# Designing a minibinder for ribosomal protein uL22

The target is large ribosomal subunit protein uL22 from Gammaproteobacteria.

Target sequence: MTQTVTAKLRNYRSSAQKIRELVCLLKGRSVEKALDNLVYCQRKGAIMLKKLLESSIANAENNLGLDIDELIVSKVVVDEGATLKRFRARAKGRGTRILKRTCHVMVELKNMEEE

Starting binder sequence: QSELERQLQEVRAAMRALTREYYARFEANNDDFDVEEQMAFLDAEHPLVSEFFRLRREIKRLQ

Predicted structure:
Amino acid sequence: MTQTVTAKLRNYRSSAQKIRELVCLLKGRSVEKALDNLVYCQRKGAIMLKKLLESSIANAENNLGLDIDELIVSKVVVDEGATLKRFRARAKGRGTRILKRTCHVMVELKNMEEE
Amino acid sequence: QSELERQLQEVRAAMRALTREYYARFEANNDDFDVEEQMAFLDAEHPLVSEFFRLRREIKRLQ
Repeated sequence: MTQTVTAKLRNYRSSAQKIRELVCLLKGRSVEKALDNLVYCQRKGAIMLKKLLESSIANAENNLGLDIDELIVSKVVVDEGATLKRFRARAKGRGTRILKRTCHVMVELKNMEEE
Repeated sequence: QSELERQLQEVRAAMRALTREYYARFEANNDDFDVEEQMAFLDAEHPLVSEFFRLRREIKRLQ
């Protein structure tokens, strides 16, 4: 029986595009290999993804009793979140508008099964 | 190997404790969990999961 576990991070301060560039390091790989790939990546999004993946691994073992050695990353979904508009008041007499993109990230793990 | 397996079980128990705390808070916020709290929880889990994989790797290497 195939069981799945998800972990989500909402409103992460990054554009969805930046996080989507990292998806190939995770999707379709064992959780151990995915973690190794993320360790070698120096990007801030990879650090977040590693922590999110670690949370999903803990969820799988603690809630479903799944064997961590049999888990693979089945999906990594990145959606665009709100674009926050920041207004910075300055002593120069006018504000500066800054766009802050956010994204929502979901990681899904499943146990391996013979097909 | 026996000591490594004991250490693994201690780490697993610690992971279970943190996961139960996380789910209780996450469910209470109905998926609108504050990102800073979620990141803090992930930071707390990080060393435990790292140690868990390290111990499993060592046990497999000795087999």

All structures and outcomes here come from a structural model, so they are plausible predictions that no experiment has checked.

## The face opposite target Glu54 and Asn59

Round 1. What does His46Ser, in the binder's second helix, do to the starting design?

Prediction: The modelled interface improves greatly, and this design becomes the incumbent, the best so far and the basis for further mutations. Serine hydrogen-bonds to target Glu54 just as histidine did. On the binder's first helix, Met15 now meets target Glu61, Thr19 bonds to target Asn59, and Tyr23 gives up resting against Asn59 while gaining a bond to the backbone of target Lys8. The smaller side chain may let the whole binder settle more favorably.

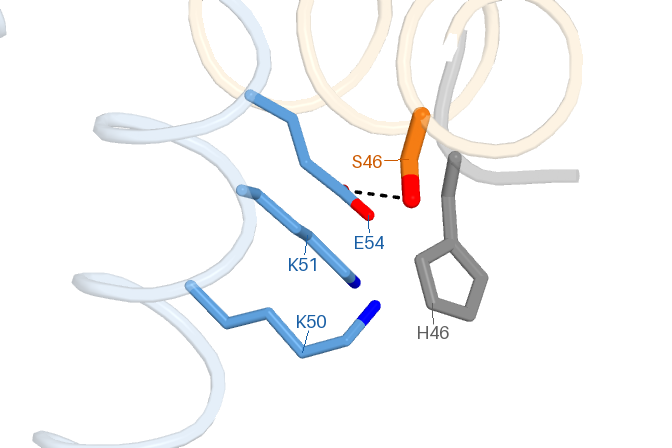
His46Ser near target Lys50, Lys51 and Glu54, with the old side chain in gray, the new one in orange and target residues in blue. In every panel, a dashed line is a polar contact in that particular model; the text counts only contacts that most of the models share.

Round 2. How does the binder fare with Thr19Asn + Ser50Glu + Phe53Leu?

Prediction: The combination is predicted to be beneficial and becomes the incumbent. Binder Asn19 replaces threonine's bond to target Asn59 with one to the backbone of target Ser55, and lies against Ala58 and Asn59. Binder position 50, which only grazed target Glu54, now forms a salt bridge with target Lys50, despite the like charge of Glu54 nearby. Leu53 keeps phenylalanine's contact with target Ile68 but loses Ile57. The new charge pair could help, though no single mutation can be credited.

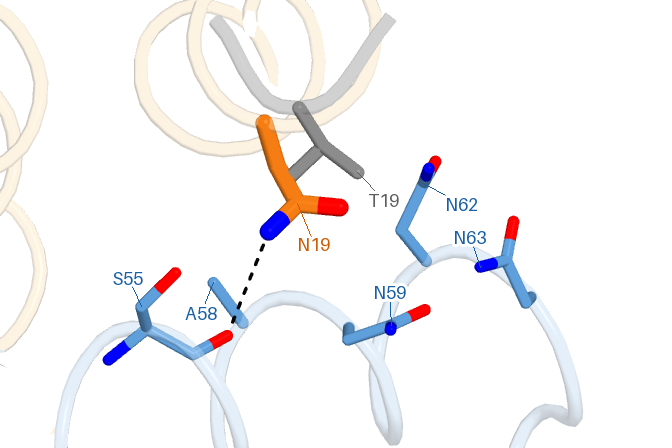
Thr19Asn beside target Ser55, Ala58, Asn59, Asn62 and Asn63.

## Helix 2 and its surroundings

Round 3. What follows from Phe26Asp + Glu45Met + Phe52Met?

Prediction: The set is predicted to be neutral, so the incumbent stays. Binder Phe26 lay against target Lys8 and Arg10, whereas aspartate finds no lasting partner. Met45 exchanges glutamate's hydrogen bond to target Ser55 for a nonpolar contact with Ala58. Met52 covers target Glu61 and Ile68 as phenylalanine did. These positions may be tolerant, or gains and losses may cancel.

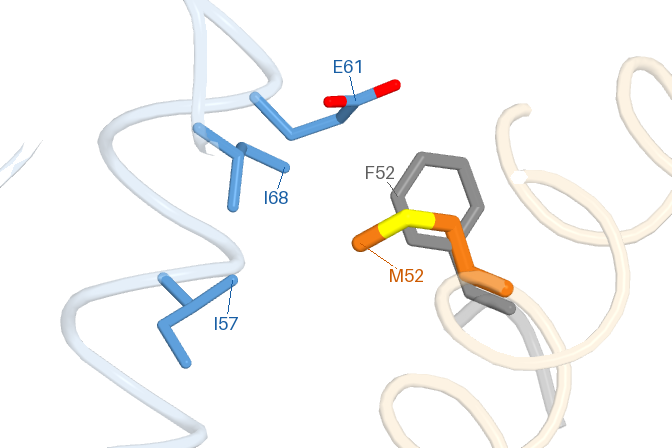
Phe52Met against target Ile57, Glu61 and Ile68.

Round 4. What happens when Asp43Asn + Glu45Asn replace acids with amides?

Prediction: The design scores about level with the incumbent and is not kept. Binder residue 43 still reaches target Lys51, by a hydrogen bond in place of a salt bridge. The shorter Asn45 loses the bond to target Ser55 and only brushes the target helix. Binder Leu42 gains contact with target Lys51 and Leu52, which may compensate.

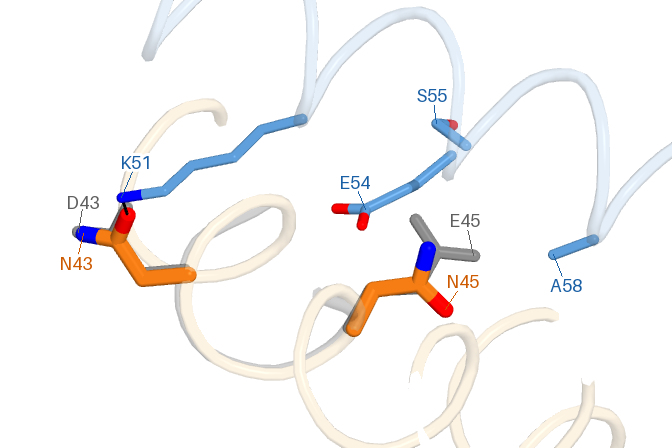
Asp43Asn + Glu45Asn facing target Lys51, Glu54, Ser55 and Ala58.

Round 5. What does Glu45Asn do alone?

Prediction: The modelled interface is essentially no better or worse, and the incumbent stands. Again the bond to target Ser55 disappears while binder Leu42 gains contacts. Comparison with round 4 suggests that the charge on binder Asp43 also matters little in this background.

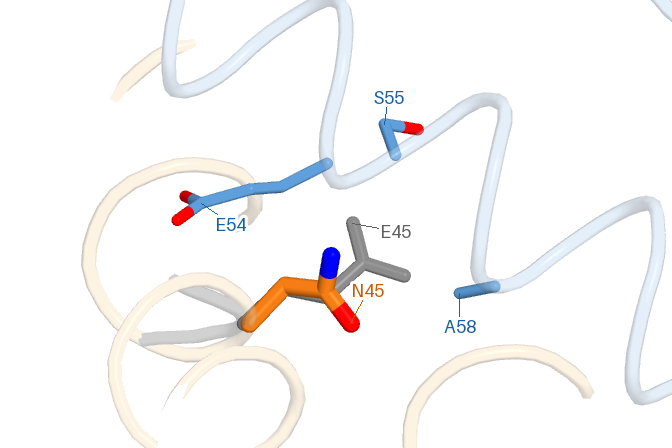
Glu45Asn next to target Glu54, Ser55 and Ala58.

Round 6. How does the model respond to Leu42Ile?

Prediction: The variant is inferior by the score and is dropped. Binder Leu42 rests on Leu9 in a target strand, while isoleucine touches Lys51 in a target helix instead. Binder Tyr23 also loses its bond to the backbone of target Lys8. Isoleucine is similarly hydrophobic but branches closer to the backbone, so shape probably matters here.

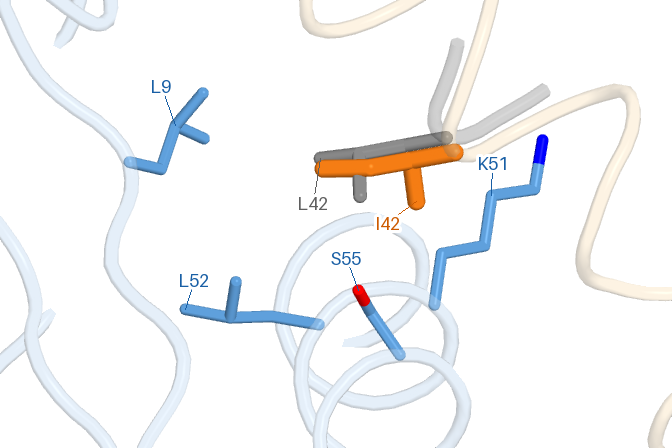
Leu42Ile among target Leu9, Lys51, Leu52 and Ser55.

Round 7. What is the effect of Leu42Glu + Glu50Asn?

Prediction: The design is far less likely to bind, by the model, and is discarded. No reliable bound arrangement emerges, so its contacts cannot be read. The pair removes both the leucine against target Leu9 and the acid paired with target Lys50. Placing a charge in a hydrophobic site is a plausible cause, but the two mutations are not separated.

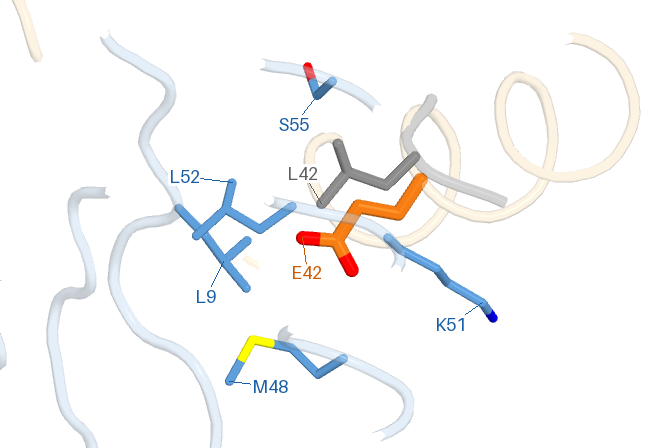
Leu42Glu, laid onto the earlier design's pose, with target Leu9, Met48, Lys51, Leu52 and Ser55.

## Helix 1 and the connecting loop

Round 8. Where does Arg12Lys + Phe26Asp + Glu45Met leave the design?

Prediction: It scores roughly the same as the incumbent, which remains. Binder Lys12 preserves arginine's salt bridge and packing with target Glu61, suggesting that either positive side chain can serve. Asp26 only skims target Lys8, where phenylalanine covered Lys8 and Arg10, and Met45 again trades target Ser55 for Ala58.

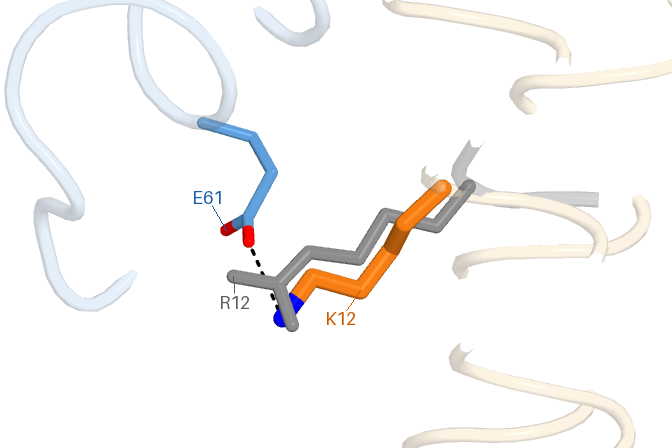
Arg12Lys opposite target Glu61.

Round 9. What comes of Arg20Ala + Asp31Glu?

Prediction: The pair is predicted to be deleterious and is not carried forward. Binder Arg20 had only a glancing contact with target Asn62, and alanine has no steady one. In the binder's loop, Asp31 formed a salt bridge with target Lys8, but the longer glutamate loses it and merely grazes Arg10. Reach may matter as well as charge, although Arg20Ala could share the blame.

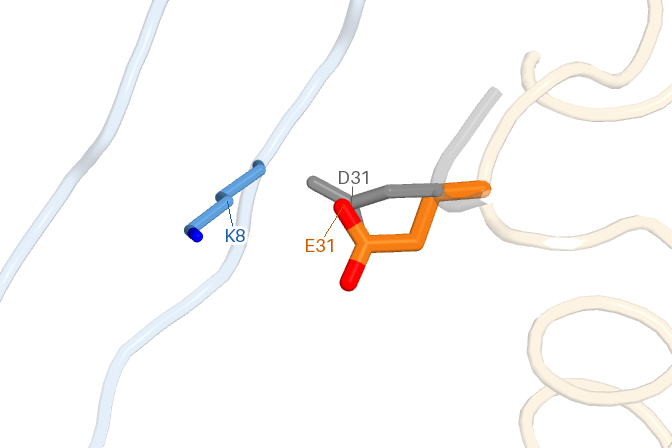
Asp31Glu near target Lys8.

Round 10. How does Asn19Ser + Arg20Met compare with the incumbent?

Prediction: It is superior by the score and becomes the new incumbent. Binder Ser19 hydrogen-bonds to target Asn59, replacing asparagine's bond to the Ser55 backbone and its packing against Ala58 and Asn59. Met20 has no lasting partner, where arginine brushed target Asn62. Binder Tyr23 also bonds to Asn59, while Arg16 loses its bond to Asn62. A small hydroxyl side chain may suit position 19, but methionine's share is unknown.

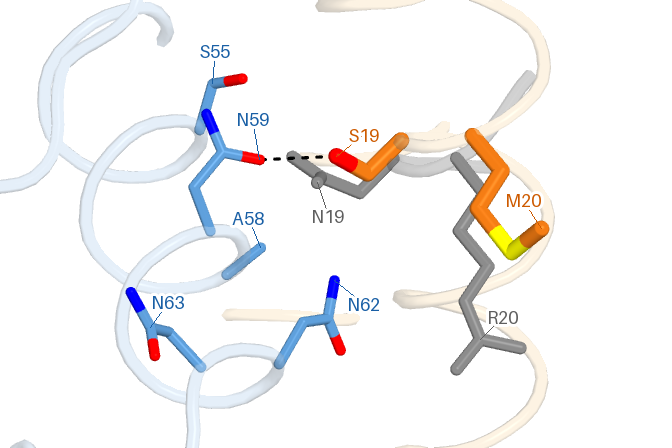
Asn19Ser + Arg20Met across from target Ser55, Ala58, Asn59, Asn62 and Asn63.

Round 11. What does Gln9Glu + Ser19Asn do?

Prediction: The modelled interface deteriorates sharply, and the incumbent is retained. Binder position 9 has no steady target contact with either residue, and Asn19 bonds to target Asn59 as serine did. Farther along, binder Tyr22 and Tyr23 lose their bonds to the backbone of target Lys8. Asparagine was tolerated in an earlier incumbent, and the contacts at the mutated sites do not explain so large a drop.

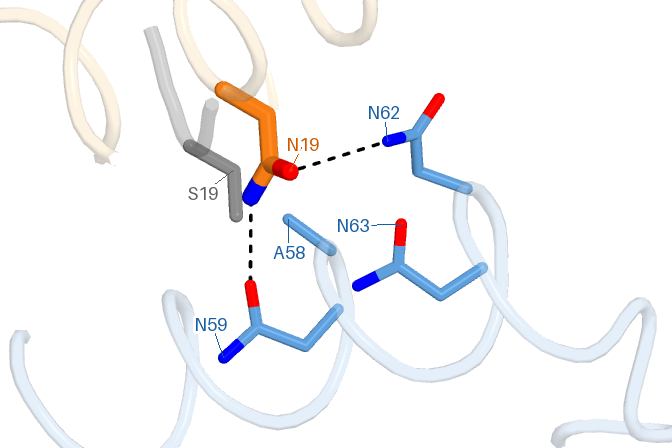
Ser19Asn beside target Ala58, Asn59, Asn62 and Asn63.

Round 12. What happens to the binder's loop with Asp31Tyr + Phe33Leu?

Prediction: The design scores below the incumbent and is set aside. Binder Asp31 made a salt bridge with target Lys8 and a backbone hydrogen bond to target Arg10, and tyrosine keeps neither. Position 33 has no steady target contact before or after. Binder Tyr22 and Tyr23 also release the Lys8 backbone, suggesting that the loop helps hold the first helix against this strand.

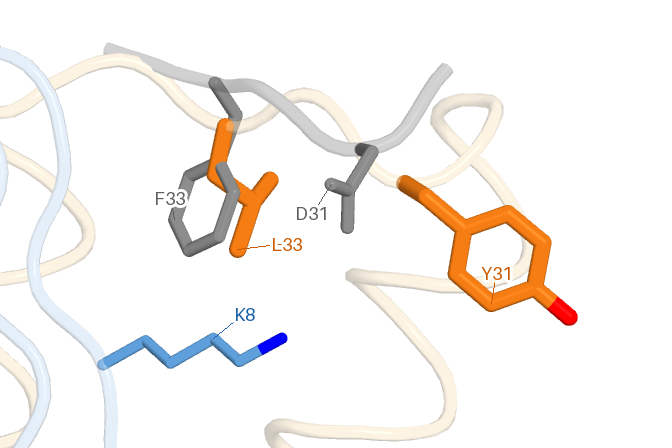
Asp31Tyr + Phe33Leu in the vicinity of target Lys8.

## Charged positions along helix 2 and the loop

Round 13. What does Glu45Asn do now that the binder carries Ser19 and Met20?

Prediction: Here it is predicted to be deleterious and is not adopted. Binder Glu45 bonded to target Ser55 and lay against Ser55 and Ala58, whereas asparagine bonds to the backbone of Glu54. Binder Tyr23 and Asp31 both lose their hold on target Lys8. The same mutation was neutral in round 5, so its cost appears to depend on the surrounding sequence.

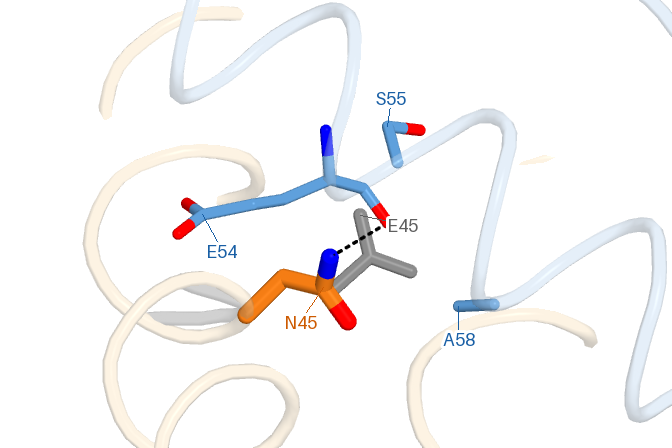
Glu45Asn alongside target Glu54, Ser55 and Ala58.

Round 14. What is the result of Lys60Arg, near the end of the binder's second helix?

Prediction: The mutation is predicted to be neutral, leaving the incumbent in place. Lysine paired with Asp69 in a target loop, and arginine reaches both Asp67 and Asp69. Binder Arg56 also gains contact with target Ile68. The extra salt bridge brings no clear benefit, perhaps because water competes for these charges.

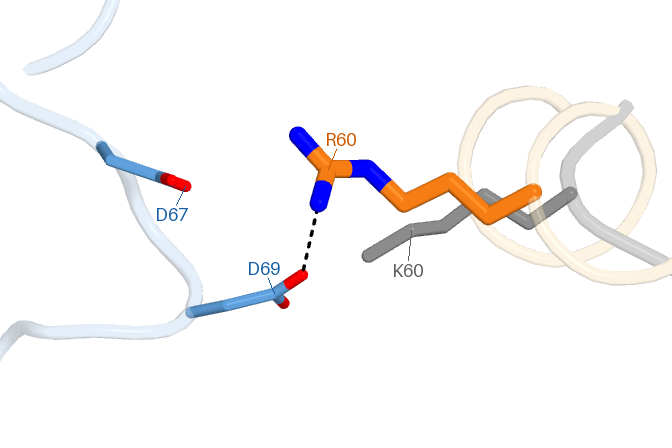
Lys60Arg facing target Asp67 and Asp69.

Round 15. How does Asp31Tyr fare by itself?

Prediction: The variant is less likely to bind, by the model, and is not kept. The loop's links to target Lys8 and Arg10 vanish again, as do the bonds from binder Ser19 to target Asn59 and from binder Tyr22 to the Lys8 backbone. Replacing Asp31 is thus enough to cause a decline without Phe33Leu. Together with round 9, this suggests that a short acid suits the site.

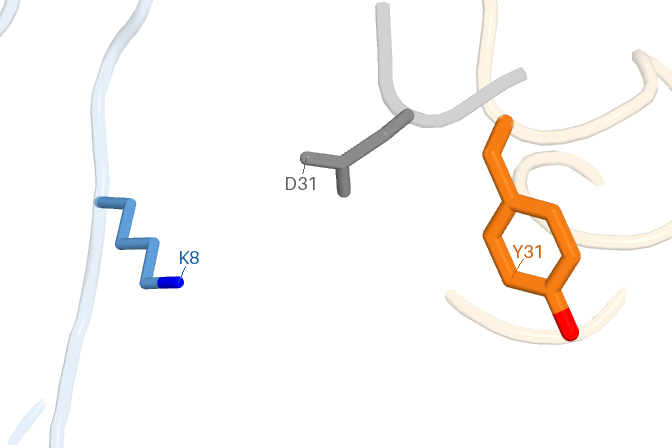
Asp31Tyr close to target Lys8.

Round 16. What do Asp43Asn + Glu45Asn + Lys60Arg do together?

Prediction: The modelled interface deteriorates, and the incumbent holds. Binder Asn43 hydrogen-bonds to target Lys51 in place of the salt bridge, Asn45 loses its grip on target Ser55, and Arg60 pairs with target Asp67 and Asp69. Binder Ser19, Tyr22 and Tyr23 lose hydrogen bonds too. Given rounds 13 and 14, Glu45Asn is the likeliest contributor, although Asp43Asn is untested alone.

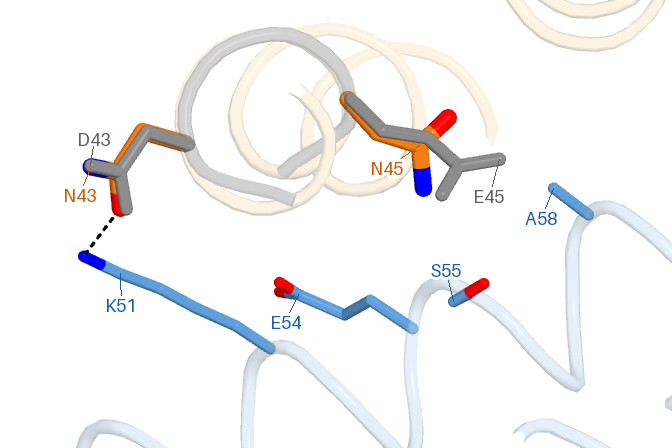
Asp43Asn + Glu45Asn opposite target Lys51, Glu54, Ser55 and Ala58.

## What the predictions favor against uL22

The best design is the incumbent from round 10, which carries Thr19Ser + Arg20Met + His46Ser + Ser50Glu + Phe53Leu relative to the start. It scores far above the starting design, and its interface is modelled with confidence.

Final binder sequence: QSELERQLQEVRAAMRALSMEYYARFEANNDDFDVEEQMAFLDAESPLVEEFLRLRREIKRLQ

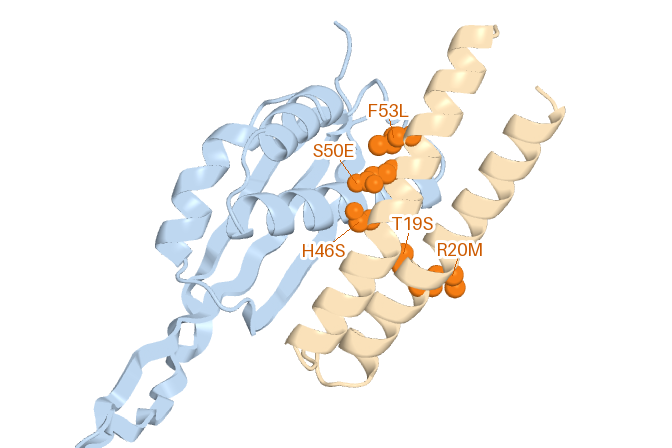
The whole final complex, with the target in pale blue, the binder in pale orange and side chains that differ from the start as orange spheres.

Along the target's helix, the predictions favor small hydroxyl side chains. Binder Ser46, facing target Glu54, has the strongest support, while Ser19, facing target Asn59, is supported only together with Met20. In the final background, Glu45 is preferred to asparagine opposite target Ser55.

At the target's strand, they favor a short acid at binder position 31 for target Lys8, and leucine at 42 against target Leu9. Binder Tyr22 and Tyr23 bond to the Lys8 backbone, and many lower-scoring variants lose one or both of these bonds. Binder Val49, Phe52 and Leu53 supply nonpolar cover around target Ile57 and Ile68.

Complementary charges complete the modelled interface: positive at binder 12 for target Glu61 and at 56 and 60 for the target's acidic loop, and negative at 43 and 50 for target Lys51 and Lys50. Lysine and arginine appear interchangeable at 12 and 60.

The predictions argue against isoleucine at binder position 42, tyrosine at 31, and asparagine at 45 in the final background. With less certainty, because they appear only in combinations, they also discourage glutamate at 42 or 31 and the pairing of Glu9 with Asn19.